Scientist: The target is bacterial gluconokinase, which phosphorylates gluconate. Where does our 65-residue minibinder sit on it?

Target sequence: MGSRLVLMGVTGSGKTTLGQALQREAGWAFVDADDLHPEANRRKMAAGEPLTDADRIPWLHAVARQLAQWRGDGVTGSIACSALKRSYRDLLRREGGPFGLVYLHATPALSQSRVAHRQDHFMPASLVESQFAALEEPTADEHALVLEADAPLDNSVAAILTAKWRVDG

Starting binder: QLVLTAEEREALLEAIRAAIKRILRLIERSEKKGPGGAEEVRIYRRILRALYRLFQEVDDAEIVQ

Predicted structure:
Amino acid sequence: MGSRLVLMGVTGSGKTTLGQALQREAGWAFVDADDLHPEANRRKMAAGEPLTDADRIPWLHAVARQLAQWRGDGVTGSIACSALKRSYRDLLRREGGPFGLVYLHATPALSQSRVAHRQDHFMPASLVESQFAALEEPTADEHALVLEADAPLDNSVAAILTAKWRVDG
Amino acid sequence: QLVLTAEEREALLEAIRAAIKRILRLIERSEKKGPGGAEEVRIYRRILRALYRLFQEVDDAEIVQ
């Protein structure tokens, strides 16, 4: 039976880099949740318009469907998804089934530095501030594997691939 | 599909974790050599991927009494 992970964290924490490394090193499926936005959200983001919580609900359902599909197919994989609020993570578990949670802990300075090195449209420094303001770090009952975003990538991959996952409780 | 006692599985997982840590050190050392270490890095990464596969097989083993 395969495992499903959600890689959470703010923009610039390295979620996509880590998910791609898991795919390279262990052959895990990988999905970037930003690719699962419905067309309406894509249009808002292209126009520079911020998404509301209501806009995020259909997106979170799409992420949950991906997790559920992997569970049904016995696929091991990770999804890079900011999942900053506890209610978002709760929705993913209710509708997508159990998953291991990885929290990439980043300081605002690290996140700001990494975003500044991108050619990102619609990613100003104020976006970093808003993500940290929205962030509800995992609580102990979520059993997250907490990794430092500035840890060496190979060490983070090894920690994930050798972890014992607790997905209920 | 491997068949192990619980004690055998735990001992093998610990040994594989130790081997993974050692291979990561060797990769780091070879990367500091720049282009001159590139072939070593390729070899060590192949070993690392094999260790990850072995870890998964041992972790998934059927446990016997």
């Amino acid at each position: 039976m395969g495992s499903r992970l959600v890689l959470m964290g703010v923009t610039g924490s390295g979620k996509t880099t880590l998910g791609q490394a898991l795919q390279r090193e262990a052959g895990w499926a990988f999905v970037d949740a930003d690719d699962l936005h419905p067309e309406a959200n894509r249009r808002k983001m292209a126009a520079g318009e911020p998404l509301t919580d209501a806009d995020r609900i259909p997106w979170l359902h799409a992420v949950a469907r991906q997790l559920a599909q992997w569970r049904g197919d016995g696929v091991t994989g990770s999804i890079a998804c900011s999942a900053l609020k506890r209610s978002y993570r709760d929705l993913l578990r209710r509708e997508g089934g159990p998953f291991g949670l990885v929290y990439l802990h980043a300081t605002p300075a690290l996140s700001q530095s990494r975003v500044a090195h991108r050619q990102d449209h619609f990613m100003p420094a104020s976006l970093v501030e808003s993500q940290f303001a929205a962030l509800e770090e995992p609580t102990a009952d979520e059993h997250a594997l907490v990794l430092e975003a500035d840890a060496p990538l190979d060490n983070s991959v090894a920690a994930i691939l050798t972890a014992k996952w607790r997905v209920d409780g | 599909q491997l068949v192990l006692t619980a004690e055998e599985r735990e001992a093998l997982l610990e040994a594989i974790r130790a081997a993974i840590k050692r291979i990561l050190r060797l990769i780091e050392r070879s990367e500091k050599k720049g282009p001159g270490g590139a072939e070593e890095v390729r070899i060590y990464r192949r070993i690392l991927r094999a260790l990850y596969r072995l870890f998964q097989e041992v972790d998934d083993a059927e446990i016997v009494q």

Colleague: Its two helices meet the target's helical residues Glu25, Asp154, Asn155, Val157, Ala158, Leu161 and Thr162, and loop residues Ala163 and Lys164. Every structure here, and every gain, loss or tie, is computed rather than measured.

Scientist: Replacements are always in the binder, and the partners they touch are the target's. Arg9 has no steady partner, and Ile20 grazes Ala158 and Thr162. Do Arg9Gln and Ile20Val, in the first helix, do anything to binding?

Colleague: Yes, they strengthen predicted binding, and both carry forward. Gln9 brushes Lys164, Val20 keeps the light contacts, and binder Leu13 and Asp59 engage Lys164 while Tyr52 gains Thr162. Removing a positive charge may make that lysine easier to approach, though neither replacement is isolated.

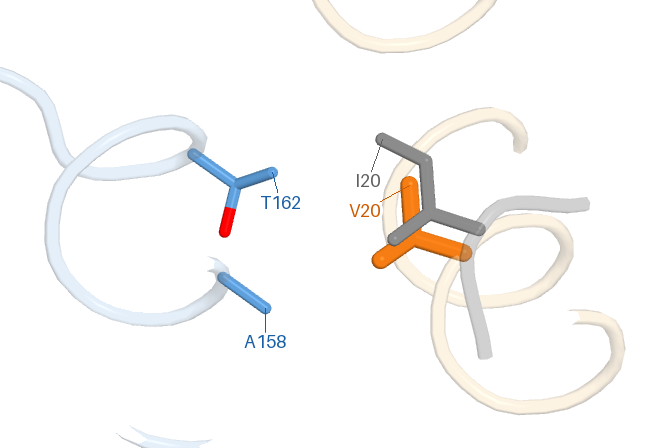
Ile20Val near target Ala158 and Thr162, with the old side chain gray, the new one orange and target residues blue. Dashes in these pictures mark polar contacts in a single prediction; the text follows the consensus of the predictions, so the two can differ.

Scientist: Leu13 rests against Lys164, and Leu24 against Asp154. True or false: Leu13Tyr with Leu24Ala makes a weaker binder.

Colleague: True, it is predicted to be far weaker. Tyr13 still meets Lys164, but that lysine's salt bridge switches from binder Asp59 to Glu10. Ala24 only grazes Asn155, probably being too small to cover leucine's patch.

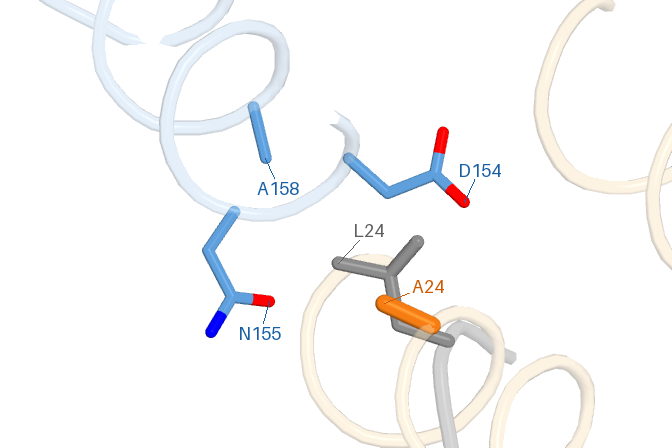
Leu24Ala near target Asp154, Asn155 and Ala158.

Scientist: In the second helix, Arg49 pairs with Glu25, Tyr52 covers Val157, Ala158, Leu161 and Thr162, and Phe55 meets Thr162 and Ala163. Suppose someone swaps in Arg49Pro, Tyr52Phe and Phe55Val, plus Leu13Met beside Lys164. Is that an upgrade?

Colleague: No, a large predicted downgrade, with no reliable placement on the target. Proline likely disrupts the helix as well as removing a charge, though the other replacements may contribute.

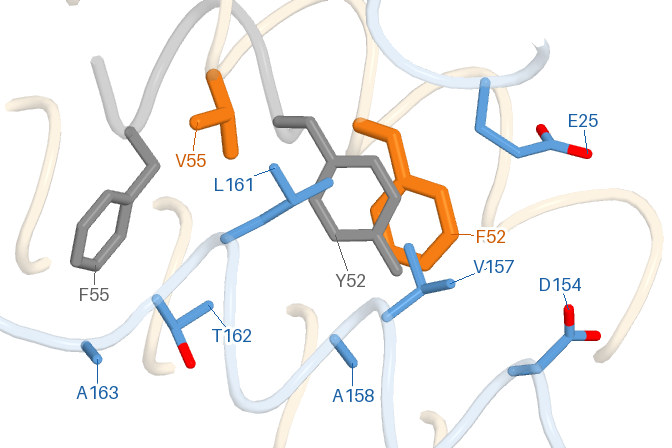
Tyr52Phe and Phe55Val near target Val157, Ala158, Leu161, Thr162 and Ala163.

Scientist: Arg17 lies against Thr162 and hydrogen-bonds to its backbone. Gln9 and Leu13 touch Lys164, and Val20 grazes Ala158 and Thr162. Would Gln9Glu, Leu13Val, Arg17Glu and Val20Ile be a step backward?

Colleague: Yes, modelled binding worsens. Glu9 and Val13 have no steady partners, Ile20 touches as lightly as valine, and Glu17 loses the hydrogen bond. Charged glutamate cannot donate one to a backbone carbonyl, which may explain part of the loss.

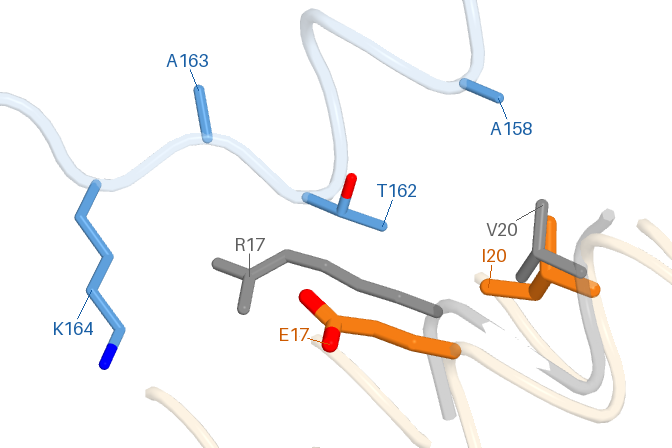
Arg17Glu and Val20Ile near target Ala158, Thr162, Ala163 and Lys164.

Scientist: Leu24 sits against Asp154, and Gln56 brushes Trp28. How would Leu24Phe with Gln56Tyr change the interaction?

Colleague: It would weaken greatly in the prediction, leaving no dependable bound structure. Either aromatic ring may be too bulky for its place.

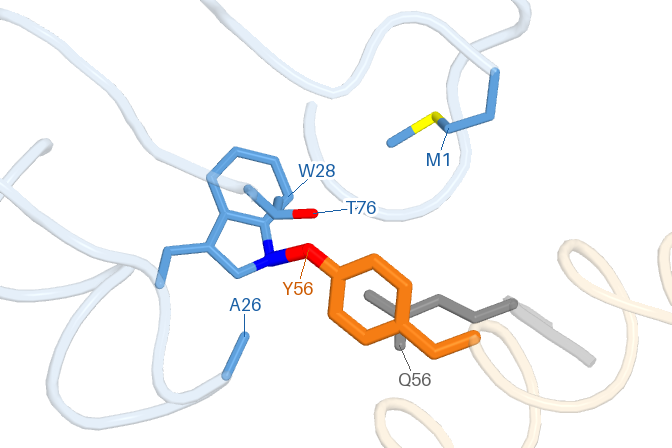
Gln56Tyr near target Met1, Ala26, Trp28 and Thr76.

Scientist: Gln9 skims Lys164, and Arg45 forms a salt bridge with Asp154. Up, down or flat: how do Gln9Glu and Arg45Ala affect binding?

Colleague: Sharply down, as computed, and the binder's position becomes uncertain. Both make it more negative, which may suit the target's acidic Glu25 and Asp154 poorly.

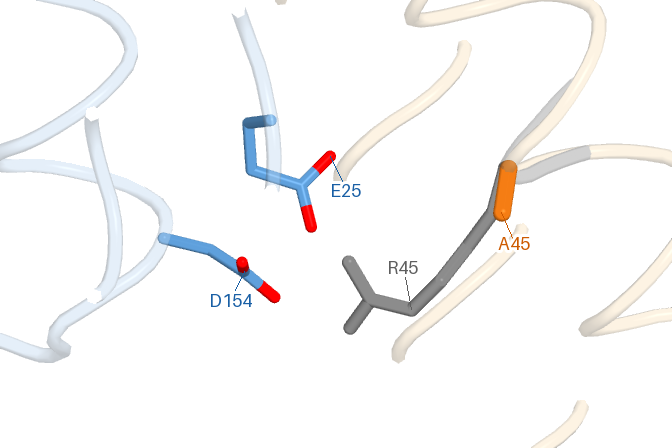
Arg45Ala near target Glu25 and Asp154, with the variant laid onto the earlier design's pose.

Scientist: Arg17 holds Thr162's backbone, and Leu24 touches Asp154. Does Arg17Lys with Leu24Phe do anything to binding at all?

Colleague: Yes, it greatly weakens predicted binding, and no clear arrangement emerges. Phe24 recurs in a failing variant, suggesting crowding, but lysine also lacks arginine's broad hydrogen-bonding group.

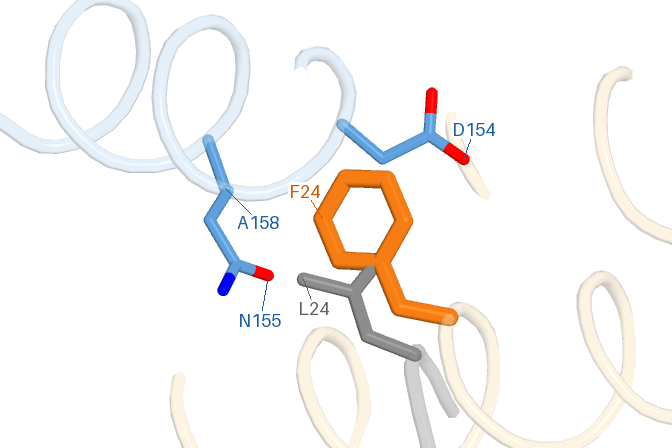
Leu24Phe near target Asp154, Asn155 and Ala158.

Scientist: Arg45 pairs with Asp154, and Phe55 covers Thr162 and Ala163. True or false: Arg45Lys with Phe55Ala weakens the binder.

Colleague: False; predicted binding barely shifts, and neither is kept. Lys45 has no steady partner, while Ala55 still touches Thr162. Binder Asp59 trades Lys164 for backbone hydrogen bonds to Trp165 and Arg166, perhaps offsetting the losses.

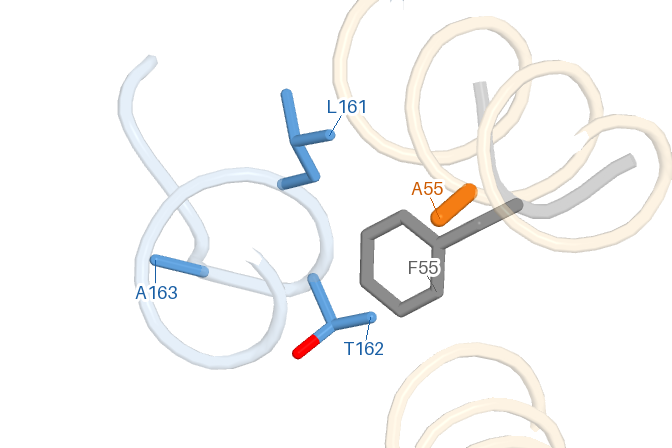
Phe55Ala near target Leu161, Thr162 and Ala163.

Scientist: Arg17 bonds to Thr162, and Arg49 to Glu25. Suppose we take Arg17Gln and Arg49Met. Would that be an upgrade?

Colleague: No, a steep computed downgrade, without a trustworthy complex. Methionine cannot form the salt bridge, and losing two positive charges may reduce attraction to the site's acidic residues.

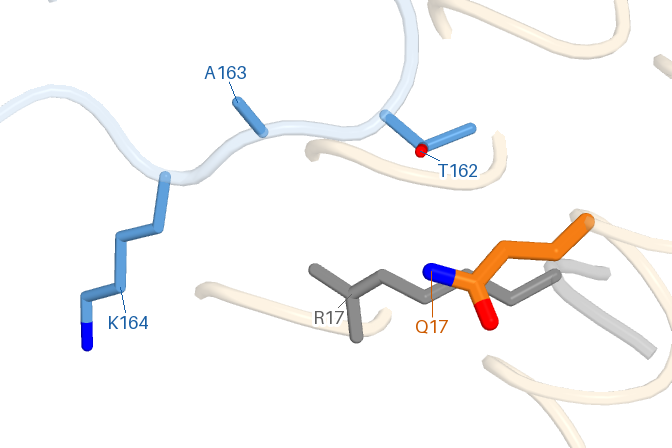
Arg17Gln near target Thr162, Ala163 and Lys164.

Scientist: Arg49 pairs with Glu25, and Tyr52 spans the patch from Val157 to Thr162. Would Arg49Asp with Tyr52Leu be a step backward?

Colleague: Yes, predicted binding worsens greatly. The binder shifts, Asp49 finds no partner, and Leu52 retains only Ala158. Aspartate probably repels Glu25, while leucine covers less of this largely nonpolar patch than a ring does.

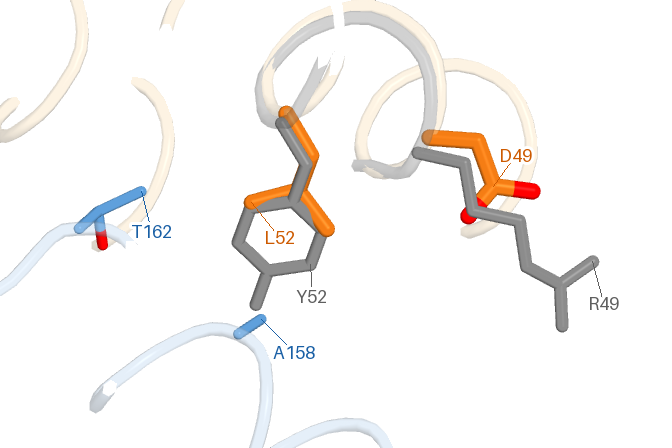
Tyr52Leu and Arg49Asp with target Ala158 and Thr162, the old binder laid onto the new pose.

Scientist: Arg17 and Phe55 both meet Thr162, Gln56 grazes Trp28, and Asp59 pairs with Lys164. How would Arg17Ala, Phe55Leu, Gln56Asn and Asp59Glu change the interaction?

Colleague: They are expected to weaken it severely, and the new contacts are uncertain. Alanine's side chain cannot make Arg17's hydrogen bond, a plausible cause, although the three milder changes could matter too.

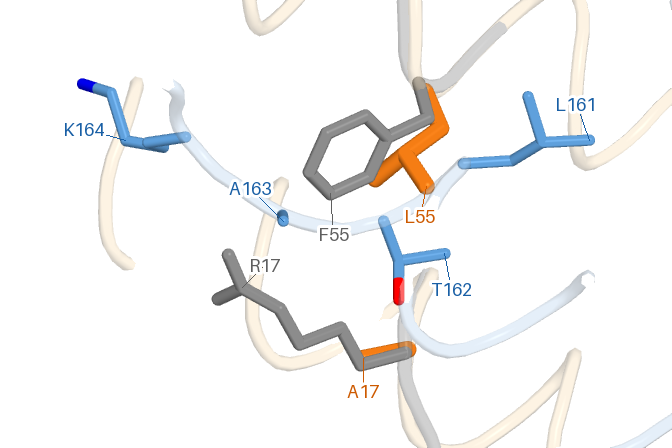
Phe55Leu and Arg17Ala near target Leu161 through Lys164, with the variant laid onto the earlier design's pose.

Scientist: Leu13 leans on Lys164, and Leu54 has no steady target contact. Up, down or flat for Leu13Glu with Leu54Ala?

Colleague: Up, by prediction, so both join the best design so far. Glu13 keeps the packing and adds a salt bridge to Lys164. The binder shifts, bringing Val20 against Ala158 and Thr162 but breaking the bridges from Arg45 to Asp154 and Arg49 to Glu25. The new charge pair likely helps, though Ala54's share is unknown.

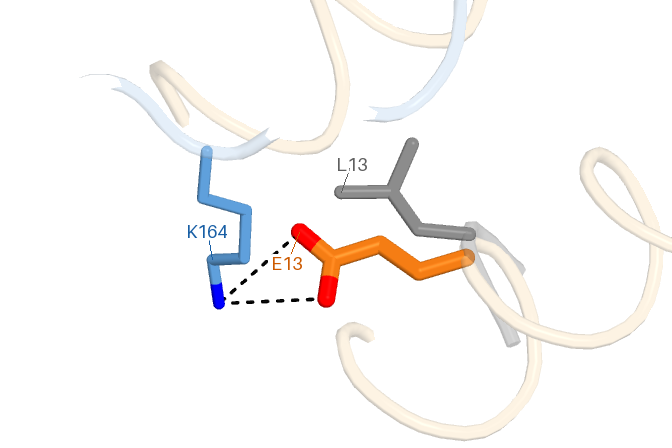
Leu13Glu near target Lys164.

Scientist: Val20 now rests on Ala158 and Thr162, while Arg45 bonds to the backbone of target Arg24 and pairs with Glu25. Do Val20Trp and Arg45Trp do anything to binding?

Colleague: Yes, modelled binding is much weaker, with no settled placement. Tryptophan probably crowds valine's space, and at position 45 it cannot supply a salt bridge.

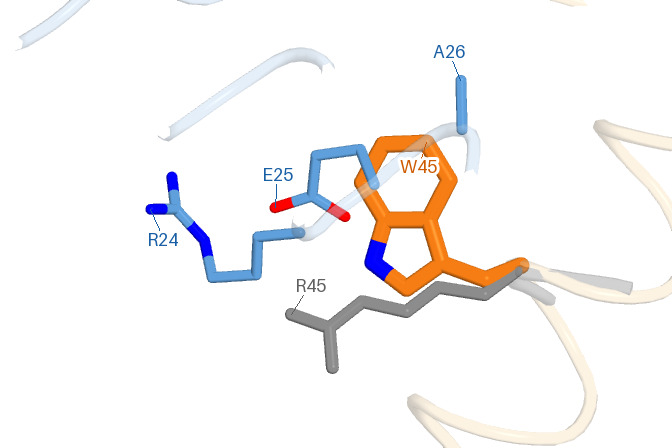
Arg45Trp near target Arg24, Glu25 and Ala26, with the variant laid onto the earlier design's pose.

Scientist: Lys21 grazes Ala158, while Ala19, Ala38 and Ile47 lack steady partners. True or false: Ala19Arg, Lys21Ala, Ala38Glu and Ile47Gln make a weaker binder.

Colleague: False, it becomes a stronger predicted binder, and all four carry forward. None steadily touches the target, but the binder shifts: Arg45 regains Asp154, Leu24 trades Val157 for Asn155, and Val20 loses its packing. The effect seems indirect, and the contacts don't explain it.

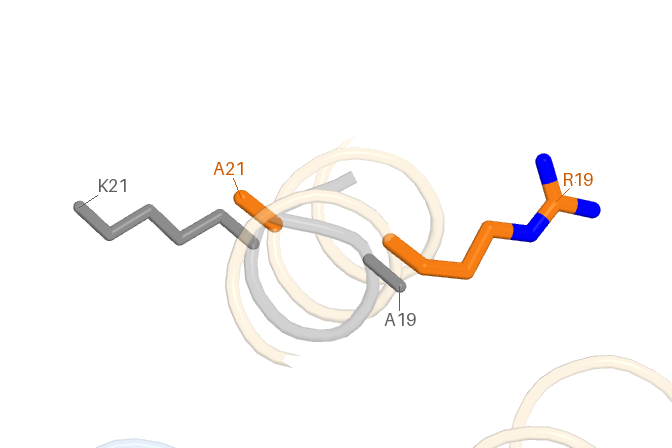
Lys21Ala and Ala19Arg, with the old binder laid onto the new pose and no target residue close enough to draw.

Scientist: Glu13 pairs with Lys164, and Arg17 bonds to Thr162. Suppose Glu13Asp and Arg17Pro go in. Is that an upgrade?

Colleague: No, a major predicted downgrade, with no credible bound arrangement. Proline cannot donate arginine's hydrogen bond and likely distorts the first helix, while the shorter aspartate may reach Lys164 less easily.

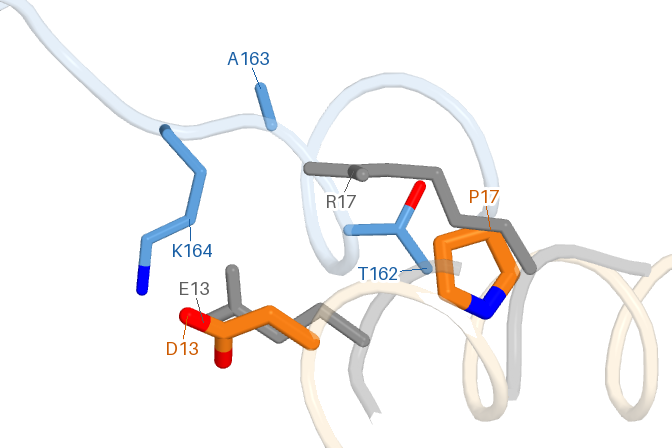
Arg17Pro and Glu13Asp near target Thr162, Ala163 and Lys164.

Scientist: Gln9 brushes Lys164, Arg17 holds Thr162, Glu31 sits near the like-charged Asp154, and Asp59 bridges to Lys164. Would Gln9Asn, Arg17Gln, Glu31Lys and Asp59Tyr be a step backward?

Colleague: Yes, computed binding worsens greatly. In a shifted pose, Asn9 loses contact, Gln17 keeps the hydrogen bond, and Lys31 pairs with Glu25 but approaches target Arg24. Tyr59 lies against Lys164 and bonds to Trp165's backbone. The lost Asp59 salt bridge and repulsion from target Arg24 may outweigh the gains.

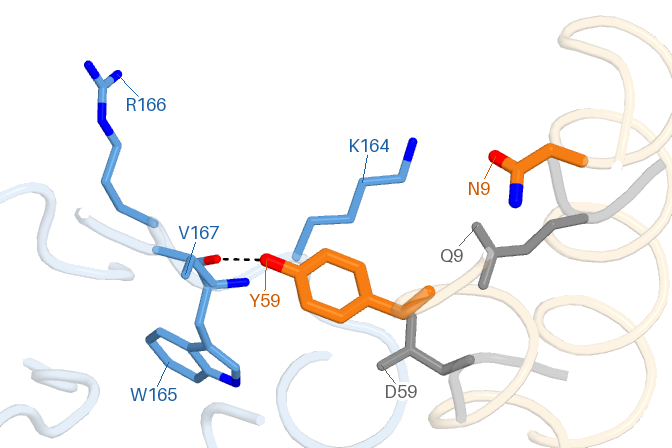
Asp59Tyr and Gln9Asn near target Lys164, Trp165, Arg166 and Val167.

Scientist: Gln9 and Glu13 touch Lys164, Leu24 covers Asp154, Asn155 and Ala158, and Glu31 is near Asp154. How would Gln9Trp, Glu13Gln, Leu24Tyr and Glu31Lys change the interaction?

Colleague: The prediction has it weakening drastically, with the pose unresolved. Glutamine gives up the charge facing Lys164, and tyrosine may overfill leucine's place, but the four effects cannot be separated.

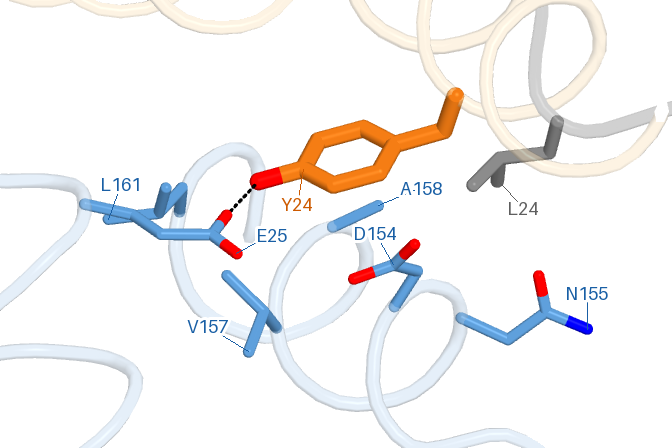
Leu24Tyr near target Glu25, Asp154, Asn155, Val157, Ala158 and Leu161.

Scientist: Leu24 covers that same patch, and Asp59 pairs with Lys164. Up, down or flat for Leu24Tyr with Asp59Ala?

Colleague: Far down in predicted binding, again without a reliable structure. Every variant with a ring at binder position 24 fares badly, suggesting limited room, though here alanine also removes a charge partner for Lys164.

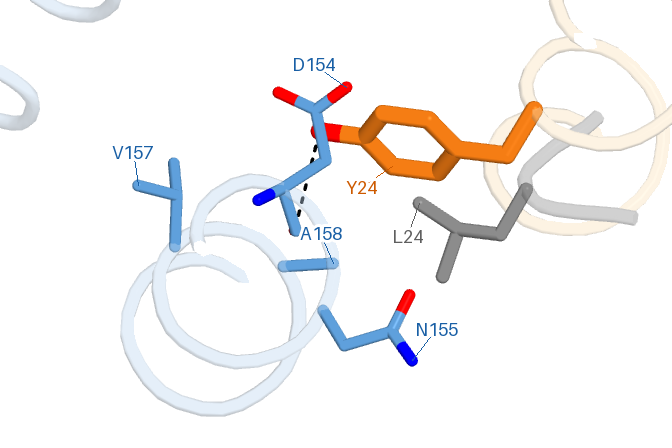
Leu24Tyr near target Asp154, Asn155, Val157 and Ala158.

Scientist: Tyr52 covers Val157, Ala158, Leu161 and Thr162, and Phe55 touches Thr162. Do Tyr52Val and Phe55Trp do anything to binding?

Colleague: Yes, they weaken modelled binding. Trp55 extends to Ala163 and Lys164 and bonds to Ala163's backbone, but Val52 keeps only Leu161, and Arg45 loses Asp154 as the binder shifts. The larger ring at 55 apparently cannot make up for tyrosine's coverage.

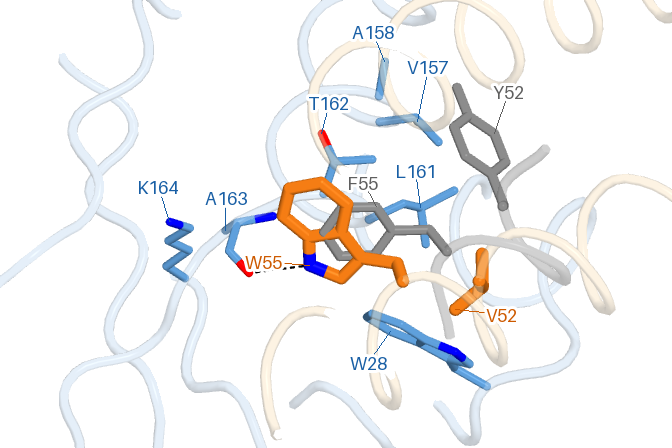
Tyr52Val and Phe55Trp near target Val157, Ala158 and Leu161 through Lys164.

Scientist: Which design is best overall?

Colleague: The one carrying Arg9Gln, Leu13Glu, Ala19Arg, Ile20Val, Lys21Ala, Ala38Glu, Ile47Gln and Leu54Ala. It is predicted to bind far better than the start, with a confidently modelled interface.

Final binder: QLVLTAEEQEALEEAIRARVARILRLIERSEKKGPGGEEEVRIYRRQLRALYRAFQEVDDAEIVQ

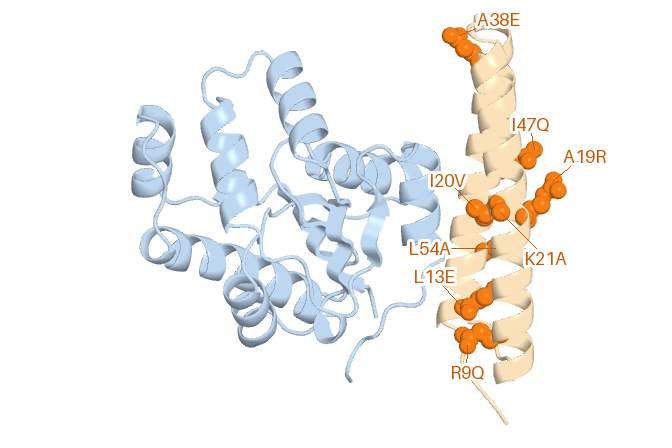
The final complex, with the target pale blue, the binder pale orange and side chains that differ from the start as orange spheres.

Scientist: So what does this target want from a binder?

Colleague: Along the target's helix, the predictions favor a medium aliphatic side chain, Leu24, against Asp154, Asn155 and Ala158, and a broad aromatic one, Tyr52, across Val157, Ala158, Leu161 and Thr162. Binder Arg17 supplies a hydrogen bond to Thr162's backbone, while Phe55 packs alongside and seems more tolerant of change. They also favor complementary charges: binder Glu13 and Asp59 around Lys164, and binder Arg45 and Arg49 facing Asp154 and Glu25.

They disfavor helical prolines, rings or alanine at binder position 24, smaller aliphatic residues at 52, tryptophans at 20 and 45, and giving up Arg17 or Arg49. Since every variant combines replacements, each of these preferences remains an inference.